How do you bind a surface that is both greasy and charged? Our target, a CBS domain-containing protein from Bacteriovoracales, presents aromatic and aliphatic side chains alongside carboxylates and arginines. A binder has to cover the nonpolar parts while leaving the polar groups either a partner or a way out to water.

Here is the target: MSYNNNPIFAIFYKKGAQMNVFDIMSTNPITIGEGKSLKYALELMRENNIRHLPVLKAGKASGILSERDIRFLEGYERVDLEELSVSDAFTDDLYSVSPDESVKSASKLMFENKIGSLLVKKDQDLVGIITWIDILKYVSNN

And here is our starting design, a 79-residue helical minibinder: SEEARRIYRREVARFKRMDVDNKKRAVNFLIKQVRKLYEGRGDREVEALLDEAKEAVRSGEEEAGLYTFRRLLATLLSN

The predicted pose of the binder on its target:
């Protein structure tokens, strides 16, 4: 029996071969400006039950701040999260993907560079964020 | 000074015990502090160090991370 004649197999094959970042990414992410305090950033994460915030520099998405980035700085003596800003904690994100990128390719980028999330950009516009949790949810349901 | 050398040794030892992700965070934090301290000074050697350190963070290479961490820390302690 040819696989081309089985409509259910065609659905599985398309999903396996055609799954892209757009299909699993978090859209309309909550963002934060680089000048906000780290205390404000933690509260925003807590209030919204999220652990990652795309960071805006002059209105453009330039990186991702994670809860772990902030918690790392808490380990230093005499750190006051009210006195530190988002710009002190995040690394400019050199890694972004288009929404049309394959999930496999995005996963490889994350794994090879040991990063837990990627900005999703279309024509320099932030359209989403993809995290390891997003990928794991997809894998566990498929 | 003696205190500066003591702080340097302590922080280098702490850095060596960090996992890869925290080593990147530590270098990045020192990059931000050196950049703030030297903003507007036009110091070409510091600017070159900052560029090298950014590349070490990007690559994740342990020896480059340690090397640039030491130099960033020494730069901060010399002020």
């Amino acid at each position: 029996m040819s696989y081309n004649n089985n409509p259910i197999f065609a659905i599985f094959y398309k999903k396996g071969a055609q799954m892209n970042v757009f299909d699993i990414m978090s859209t309309n992410p909550i963002t934060i400006g680089e000048g906000k305090s780290l205390k404000y950033a933690l509260e925003l994460m807590r209030e919204n039950n999220i652990r990652h915030l795309p960071v805006l520099k002059a209105g453009k998405a330039s990186g991702i701040l994670s809860e772990r980035d902030i918690r790392f700085l808490e380990g230093y003596e005499r750190v006051d999260l009210e006195e530190l800003s988002v710009s002190d904690a995040f690394t400019d994100d050199l890694y972004s993907v288009s929404p049309d990128e394959s999930v496999k390719s995005a996963s490889k980028l994350m794994f090879e560079n040991k990063i837990g999330s990627l900005l999703v950009k279309k024509d320099q516009d932030l359209v989403g964020i993809i995290t390891w949790i997003d990928i794991l949810k997809y894998v566990s349901n498929n | 000074s003696e205190e500066a050398r003591r702080i340097y040794r302590r922080e280098v030892a702490r850095f060596k015990r960090m996992d890869v992700d925290n080593k990147k965070r530590a270098v990045n934090f020192l990059i931000k502090q050196v950049r703030k301290l030297y903003e507007g000074r036009g110091d070409r050697e510091v600017e070159a160090l900052l560029d090298e350190a950014k590349e070490a963070v990007r690559s994740g290479e342990e020896e480059a991370g340690l090397y640039t961490f030491r130099r960033l820390l020494a730069t901060l302690l010399s002020n």

Every structure and binding outcome you will meet is computed, and none is measured. At the outset, the binder's second helix does most of the work. Its N22, R25 and A26, with M18 from the preceding loop, surround target F72, and its F29 rests on target L73. Binder R25 and K36 form salt bridges to target D69 and D88. Substitutions are always in the binder, and we compare each mutant with the parent sequence, meaning the best design so far.

We begin with R9E/N22D/F29Y, and predicted affinity goes up. Position 9 has no steady target contact, and position 22 stays against target F72. The visible change is at 29, where phenylalanine packed only on target L73. Tyrosine also reaches Y76, E77 and D88, and hydrogen-bonds to E77. A ring tipped with a hydroxyl plausibly suits this border between nonpolar and acidic surface, though we cannot separate the three substitutions. All three enter the parent sequence.

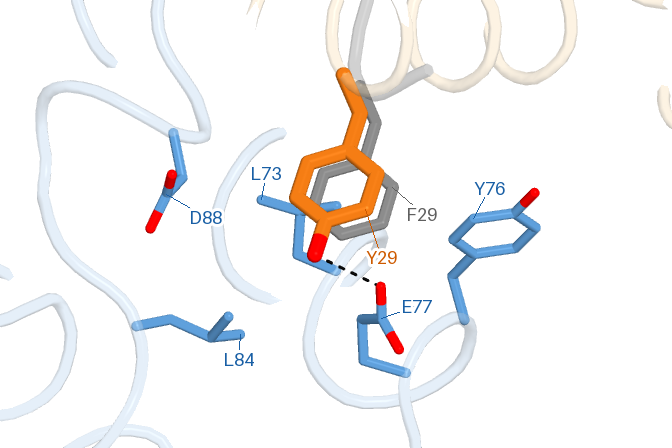
F29Y, with the old side chain in gray, the new one in orange, and target L73, Y76, E77, L84 and D88 in blue. Dashes in these pictures mark polar contacts in a single prediction; the text follows the consensus of the predictions, so the two can differ.

For D22I/A26G/R58V, the prediction is a large loss of affinity, with no reliable bound structure. In the parent, D22 and A26 lie against target F72, while R58, on helix three, grazes target Y95. Glycine removes a packing methyl group and tends to loosen helices, which may contribute. We keep the parent.

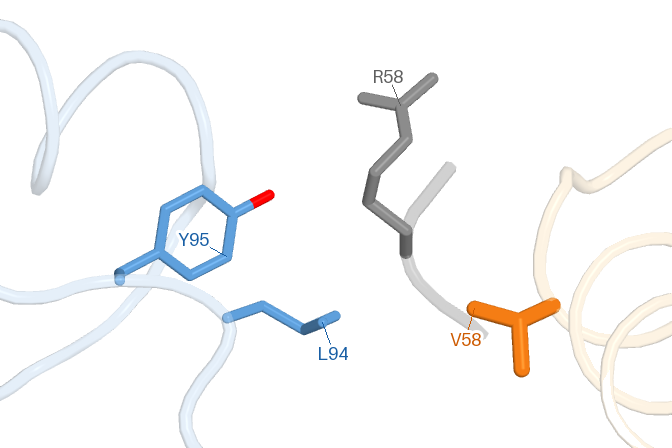
R58V, overlaid on the parent's pose, near target L94 and Y95.

When R14Y/N28A/K36Q is introduced, the modelled complex is much weaker, and the binder's placement becomes uncertain. Binder R14 had hydrogen-bonded to the backbone of target Y76, N28 to that of target A89 and F90, and K36 had paired with target D88. Alanine has no side-chain donor and glutamine no charge, so several polar anchors probably go together.

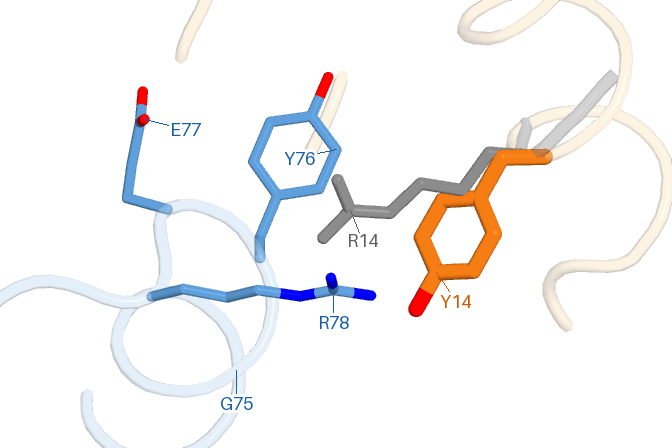
R14Y, overlaid on the parent's pose, beside target G75, Y76, E77 and R78.

The bottom line on M18L/Y29L/K32S is far poorer predicted binding, without a trustworthy pose. The parent's M18 covers target F72 and Y76, and its K32 donates hydrogen bonds to the backbone of target S87 and F90. Serine is probably too short for that job, and leucine at 29 cannot supply tyrosine's bond to target E77.

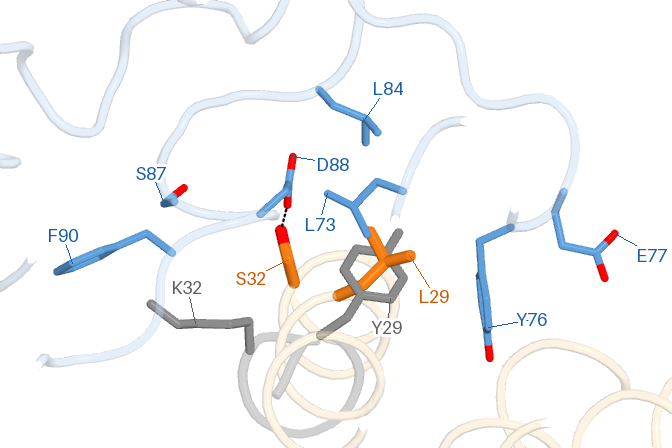
Y29L and K32S, with target L73, Y76, E77, S87, D88 and F90.

If we introduce Y29L/Q33E/V57A, binding is expected to weaken sharply, and no convincing complex emerges. Binder V57 only brushed target T91, but Q33 hydrogen-bonded to target D88. Glutamate there would put one carboxylate next to another, a likely penalty on top of losing the tyrosine ring.

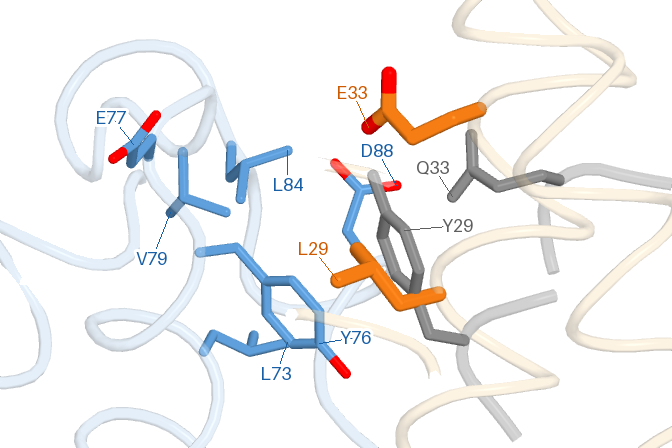
Y29L and Q33E, with target L73, Y76, E77 and D88.

Predicted affinity for E11P/R14G/L30I falls steeply. Positions 11 and 30 skim target Y76 both before and after, but glycine at 14 gives up arginine's packing and backbone hydrogen bond with that residue. Proline and glycine may also destabilize the first helix. Binder D22 gains a salt bridge to target R68, yet the parent stays well ahead.

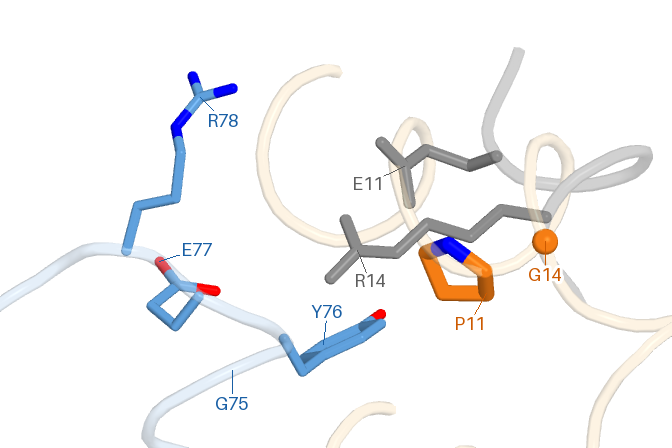
R14G and E11P beside target G75, Y76, E77 and R78.

Take N28F/K32Y/F69R next. The computed result is a major loss of affinity, with no dependable pose. Binder N28 and K32 had both hydrogen-bonded to the target backbone around F90, and bulky rings are probably poor replacements there. Binder F69, on helix four, had only a glancing contact with target Y76.

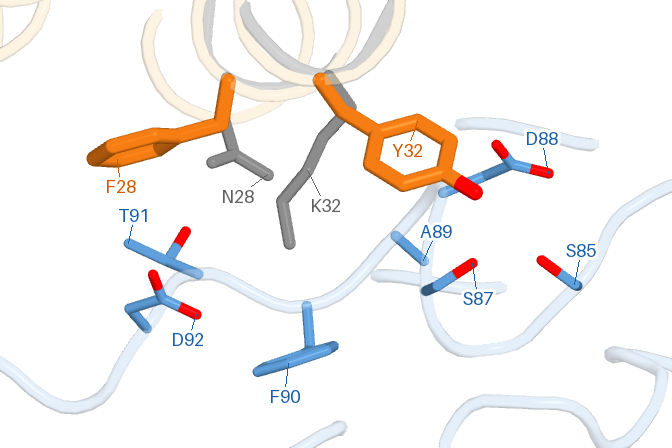
K32Y and N28F, overlaid on the parent's pose, along the target segment from S87 to D92.

With M18F/R44K/R70K in place, the predicted complex is about as tight as before. Phenylalanine packs on target F72 and Y76 just as methionine did, so this aromatic patch seems to accept either. Positions 44 and 70 make no lasting target contact as arginine or lysine. None of these substitutions is carried forward from this mutant.

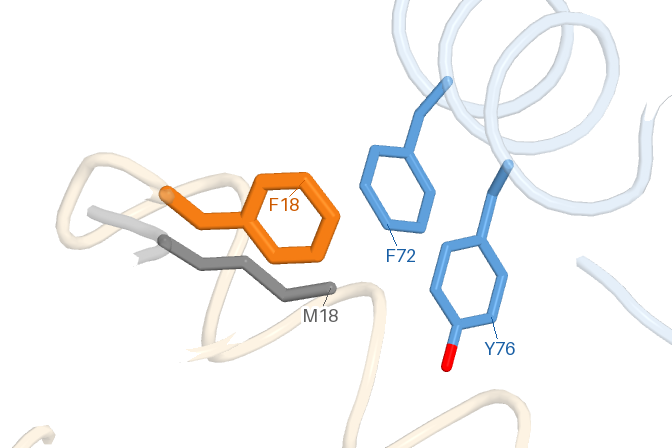
M18F against target F72 and Y76.

The verdict on D22T/L30A/F69M is much poorer binding in the model. Threonine still packs on target F72, but positions 30 and 69 lose their light touch on target Y76, and binder M18 slips off F72. New salt bridges join binder D21 to target R68 and binder K54 to target D92. Apparently they cannot make up for what is disturbed.

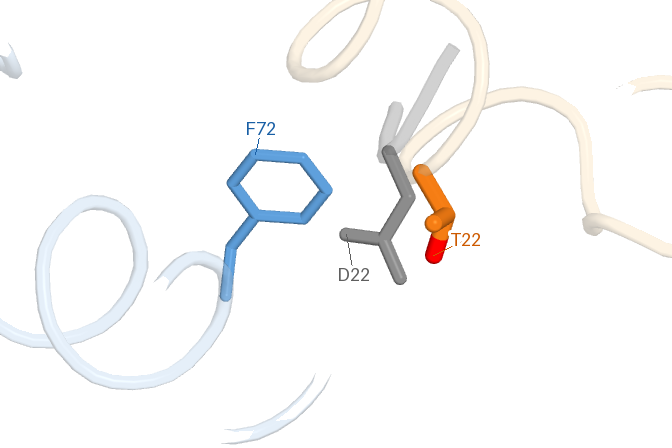
D22T next to target F72.

If R14G/L30F/F69Y goes into the binder, we expect binding to weaken greatly. Tyrosine at 69 gains a hydrogen bond to target Y76, while positions 14 and 30 both lose contact with the target. Both R14G mutants have now fared badly, suggesting that the arginine is useful despite the like charge of nearby target R78, although neither mutant tests it alone.

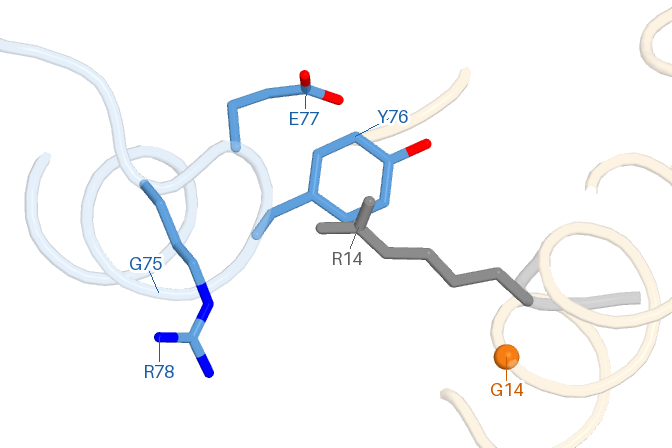
R14G beside target G75, Y76, E77 and R78.

For D22Q/R25Q/K36S, predicted affinity drops a long way, and the binder finds no reliable position. In the parent, R25 packs on target R68 and F72 and pairs with target D69, while K36 pairs with target D88. Neutral replacements cannot form either salt bridge, which is a reasonable explanation.

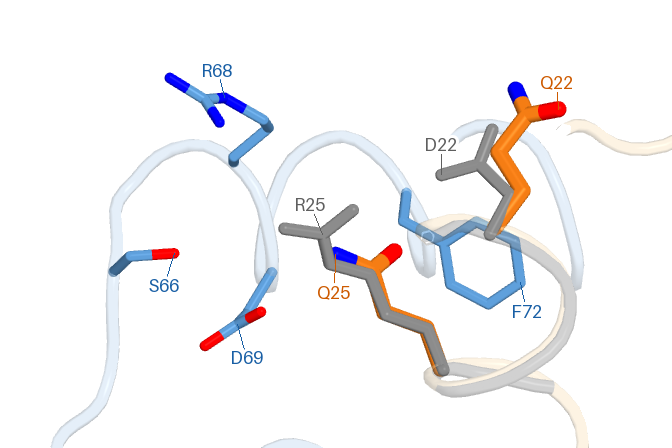
R25Q and D22Q, overlaid on the parent's pose, with target S66, R68, D69 and F72.

Now M18W/D22E/R25K, where the prediction is a heavy loss of affinity. Tryptophan still covers target F72 and Y76, glutamate still meets F72, and lysine keeps the salt bridge to target D69, so the local contacts explain little. Farther away, binder Y29 loses its hydrogen bond to target E77 and binder N28 leaves target T91. Perhaps the altered side chains shift how the helix sits.

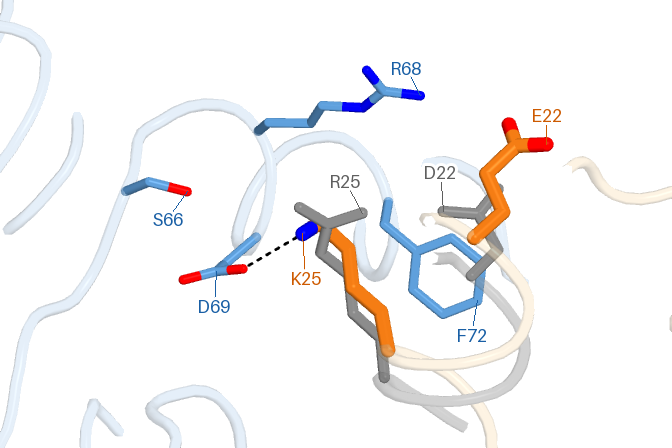
R25K and D22E, with target S66, R68, D69 and F72.

When we make K24L/Y29F/K32Q, the computed complex is far weaker. Phenylalanine at 29 packs on target L73, L84 and D88, but no longer on Y76 or E77. Glutamine at 32 touches target D88 without lysine's backbone hydrogen bonds, and position 24 loses a faint contact with target N113. Binder R14 and M18 also give up interactions with target Y76, so the tyrosine's hydroxyl may help organize this corner.

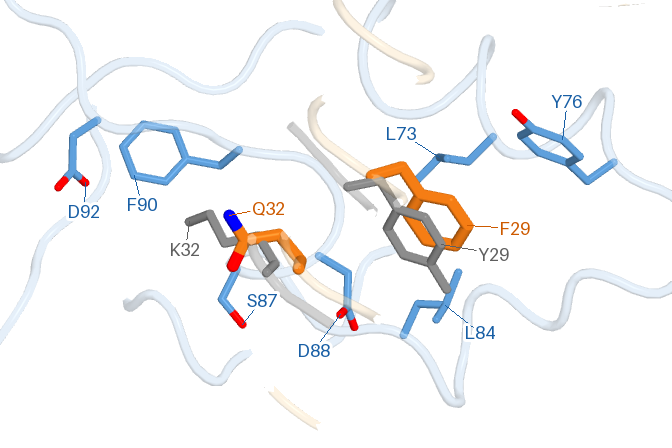
Y29F and K32Q, with target L73, Y76, L84, S87, D88 and F90.

For D22E/A26K/N28E, it comes down to much poorer predicted binding and no credible pose. Lysine needs far more room than the alanine that sat against target F72. Glutamate at 28 cannot donate hydrogen bonds to the backbone of target A89 and F90, and it brings negative charge toward an acidic loop. Either could contribute.

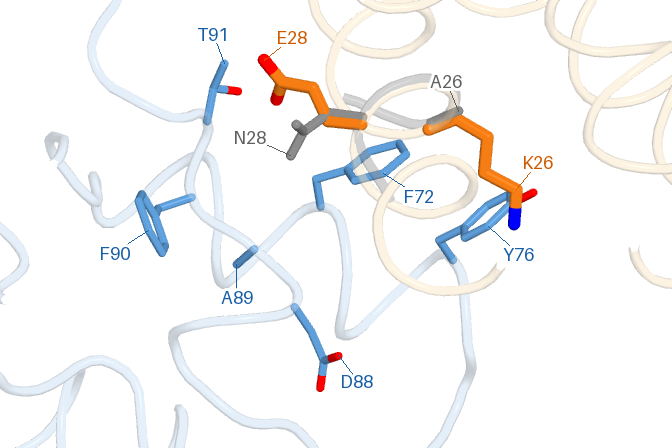
N28E and A26K, overlaid on the parent's pose, with target F72, Y76 and D88 through T91.

If E11D/A26G/Y29L is introduced, binding is predicted to weaken markedly, and the complex is left undefined. Binder E11 was only at the fringe of target Y76, whereas A26 and Y29 covered target F72 and L73 from neighboring helical turns. All three Y29L mutants have lost a reliable pose, consistent with a need for the ring, though each carries other substitutions.

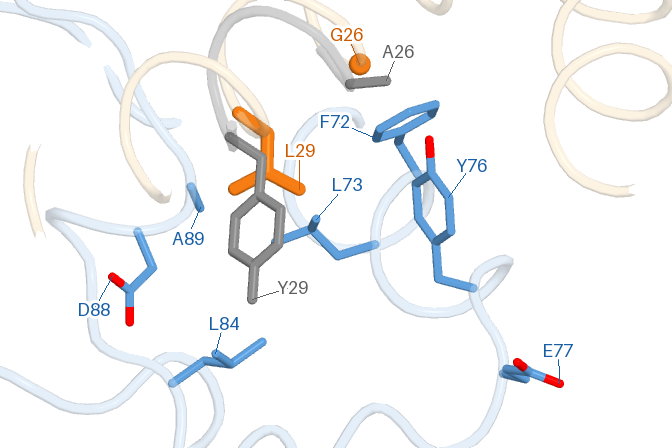
Y29L and A26G, with target F72, L73, Y76, E77 and D88.

Predicted affinity for E11D/D22N/F69L goes down substantially. Asparagine packs on target F72 as aspartate did. However, aspartate at 11 now sits near target E77, like charge against like, and leucine at 69 loses touch with target Y76. Binder Y29 also loses its hydrogen bond to target E77 and its packing on D88, so the trouble may lie around that acidic edge.

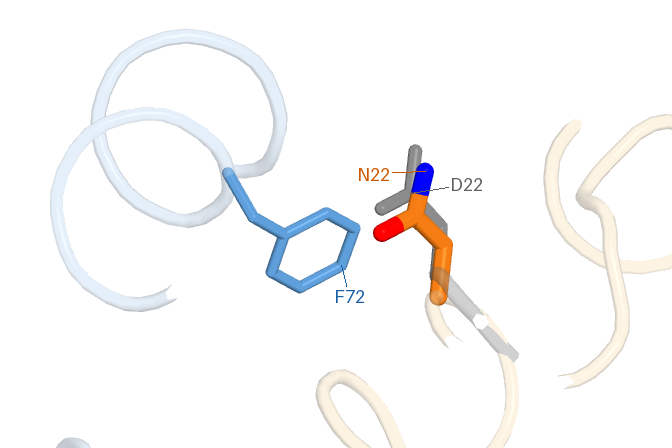
D22N next to target F72.

Consider R25K/A26N/K36L. The model gives a large loss of affinity and no well-defined complex. We have seen that lysine at 25 can still reach target D69. But asparagine at 26 puts a larger, polar group against target F72, and leucine at 36 cannot form the salt bridge to target D88. The parent sequence stands.

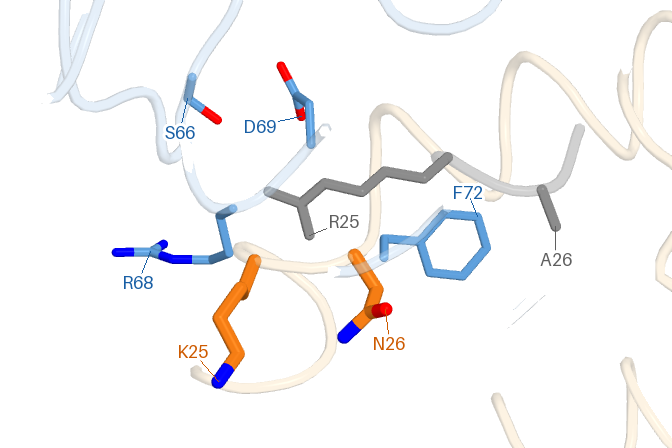
R25K and A26N, overlaid on the parent's pose, with target S66, R68, D69 and F72.

When M18F/K23Q/F69Y is introduced, the predicted complex is tighter. Phenylalanine at 18 keeps methionine's packing on target F72 and Y76, and position 23 has no steady contact either way. Tyrosine at 69 turns a marginal contact with target Y76 into a hydrogen bond, while binder N28 loses its packing on target T91. That bond also appeared in a much weaker mutant lacking R14, so it may help only when the surrounding contacts hold. No substitution gets sole credit, and all three are kept.

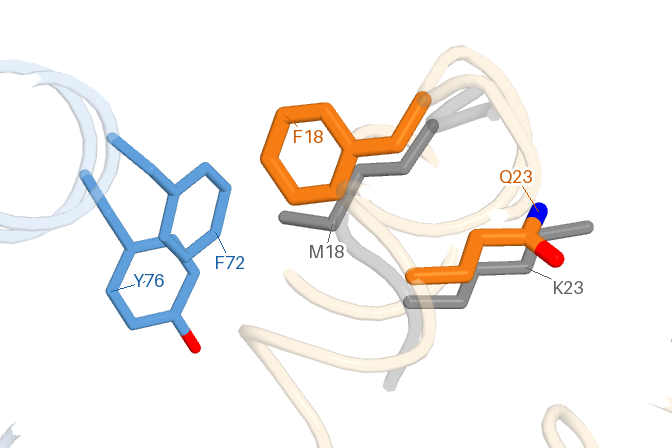
M18F and K23Q, with target F72 and Y76.

This gives us the best design overall, R9E/M18F/N22D/K23Q/F29Y/F69Y, with a confidently modelled interface and far better predicted binding than the start: SEEARRIYEREVARFKRFDVDDQKRAVNYLIKQVRKLYEGRGDREVEALLDEAKEAVRSGEEEAGLYTYRRLLATLLSN

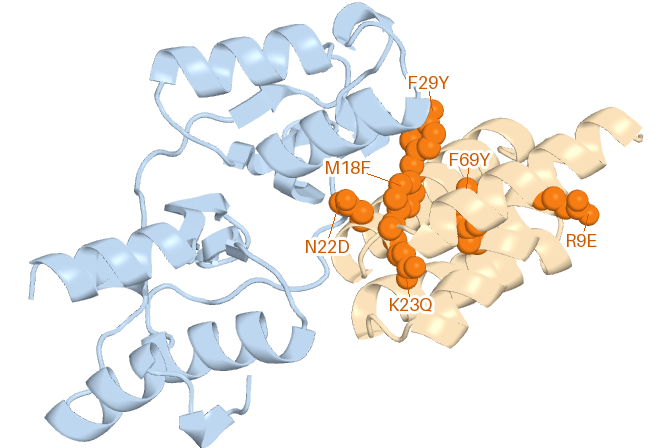
The whole final complex, with the target in pale blue, the binder in pale orange and side chains that differ from the start as orange spheres.

So what does this target want? Remembering that substitutions always came in threes, the predictions favor covering target F72 and Y76 with phenylalanine or methionine at binder position 18, with aspartate at 22 and a small alanine at 26 completing the contact with F72. They favor tyrosine at 29, packing on target L73 and bonding to E77, and a second tyrosine at 69 together with arginine at 14, both bonding to target Y76.

Around that core, they favor polar partners with the right reach. Binder R25 pairs with target D69, and binder K36 and Q33 engage target D88. Binder N28 and K32 hydrogen-bond to the backbone of target F90. In the final model, K32 also pairs with target D92, binder D19 pairs with target R68, and binder R58 packs on target L94 and Y95.

The predictions discourage glycine at 14 or 26, bigger residues at 26, leucine at 29, removing the positive charges at 25, 32 and 36, and adding carboxylates near the target's acidic loop. Even conservative swaps at the interface deserve caution, because a mutant can keep its local contacts while losing others several helical turns away.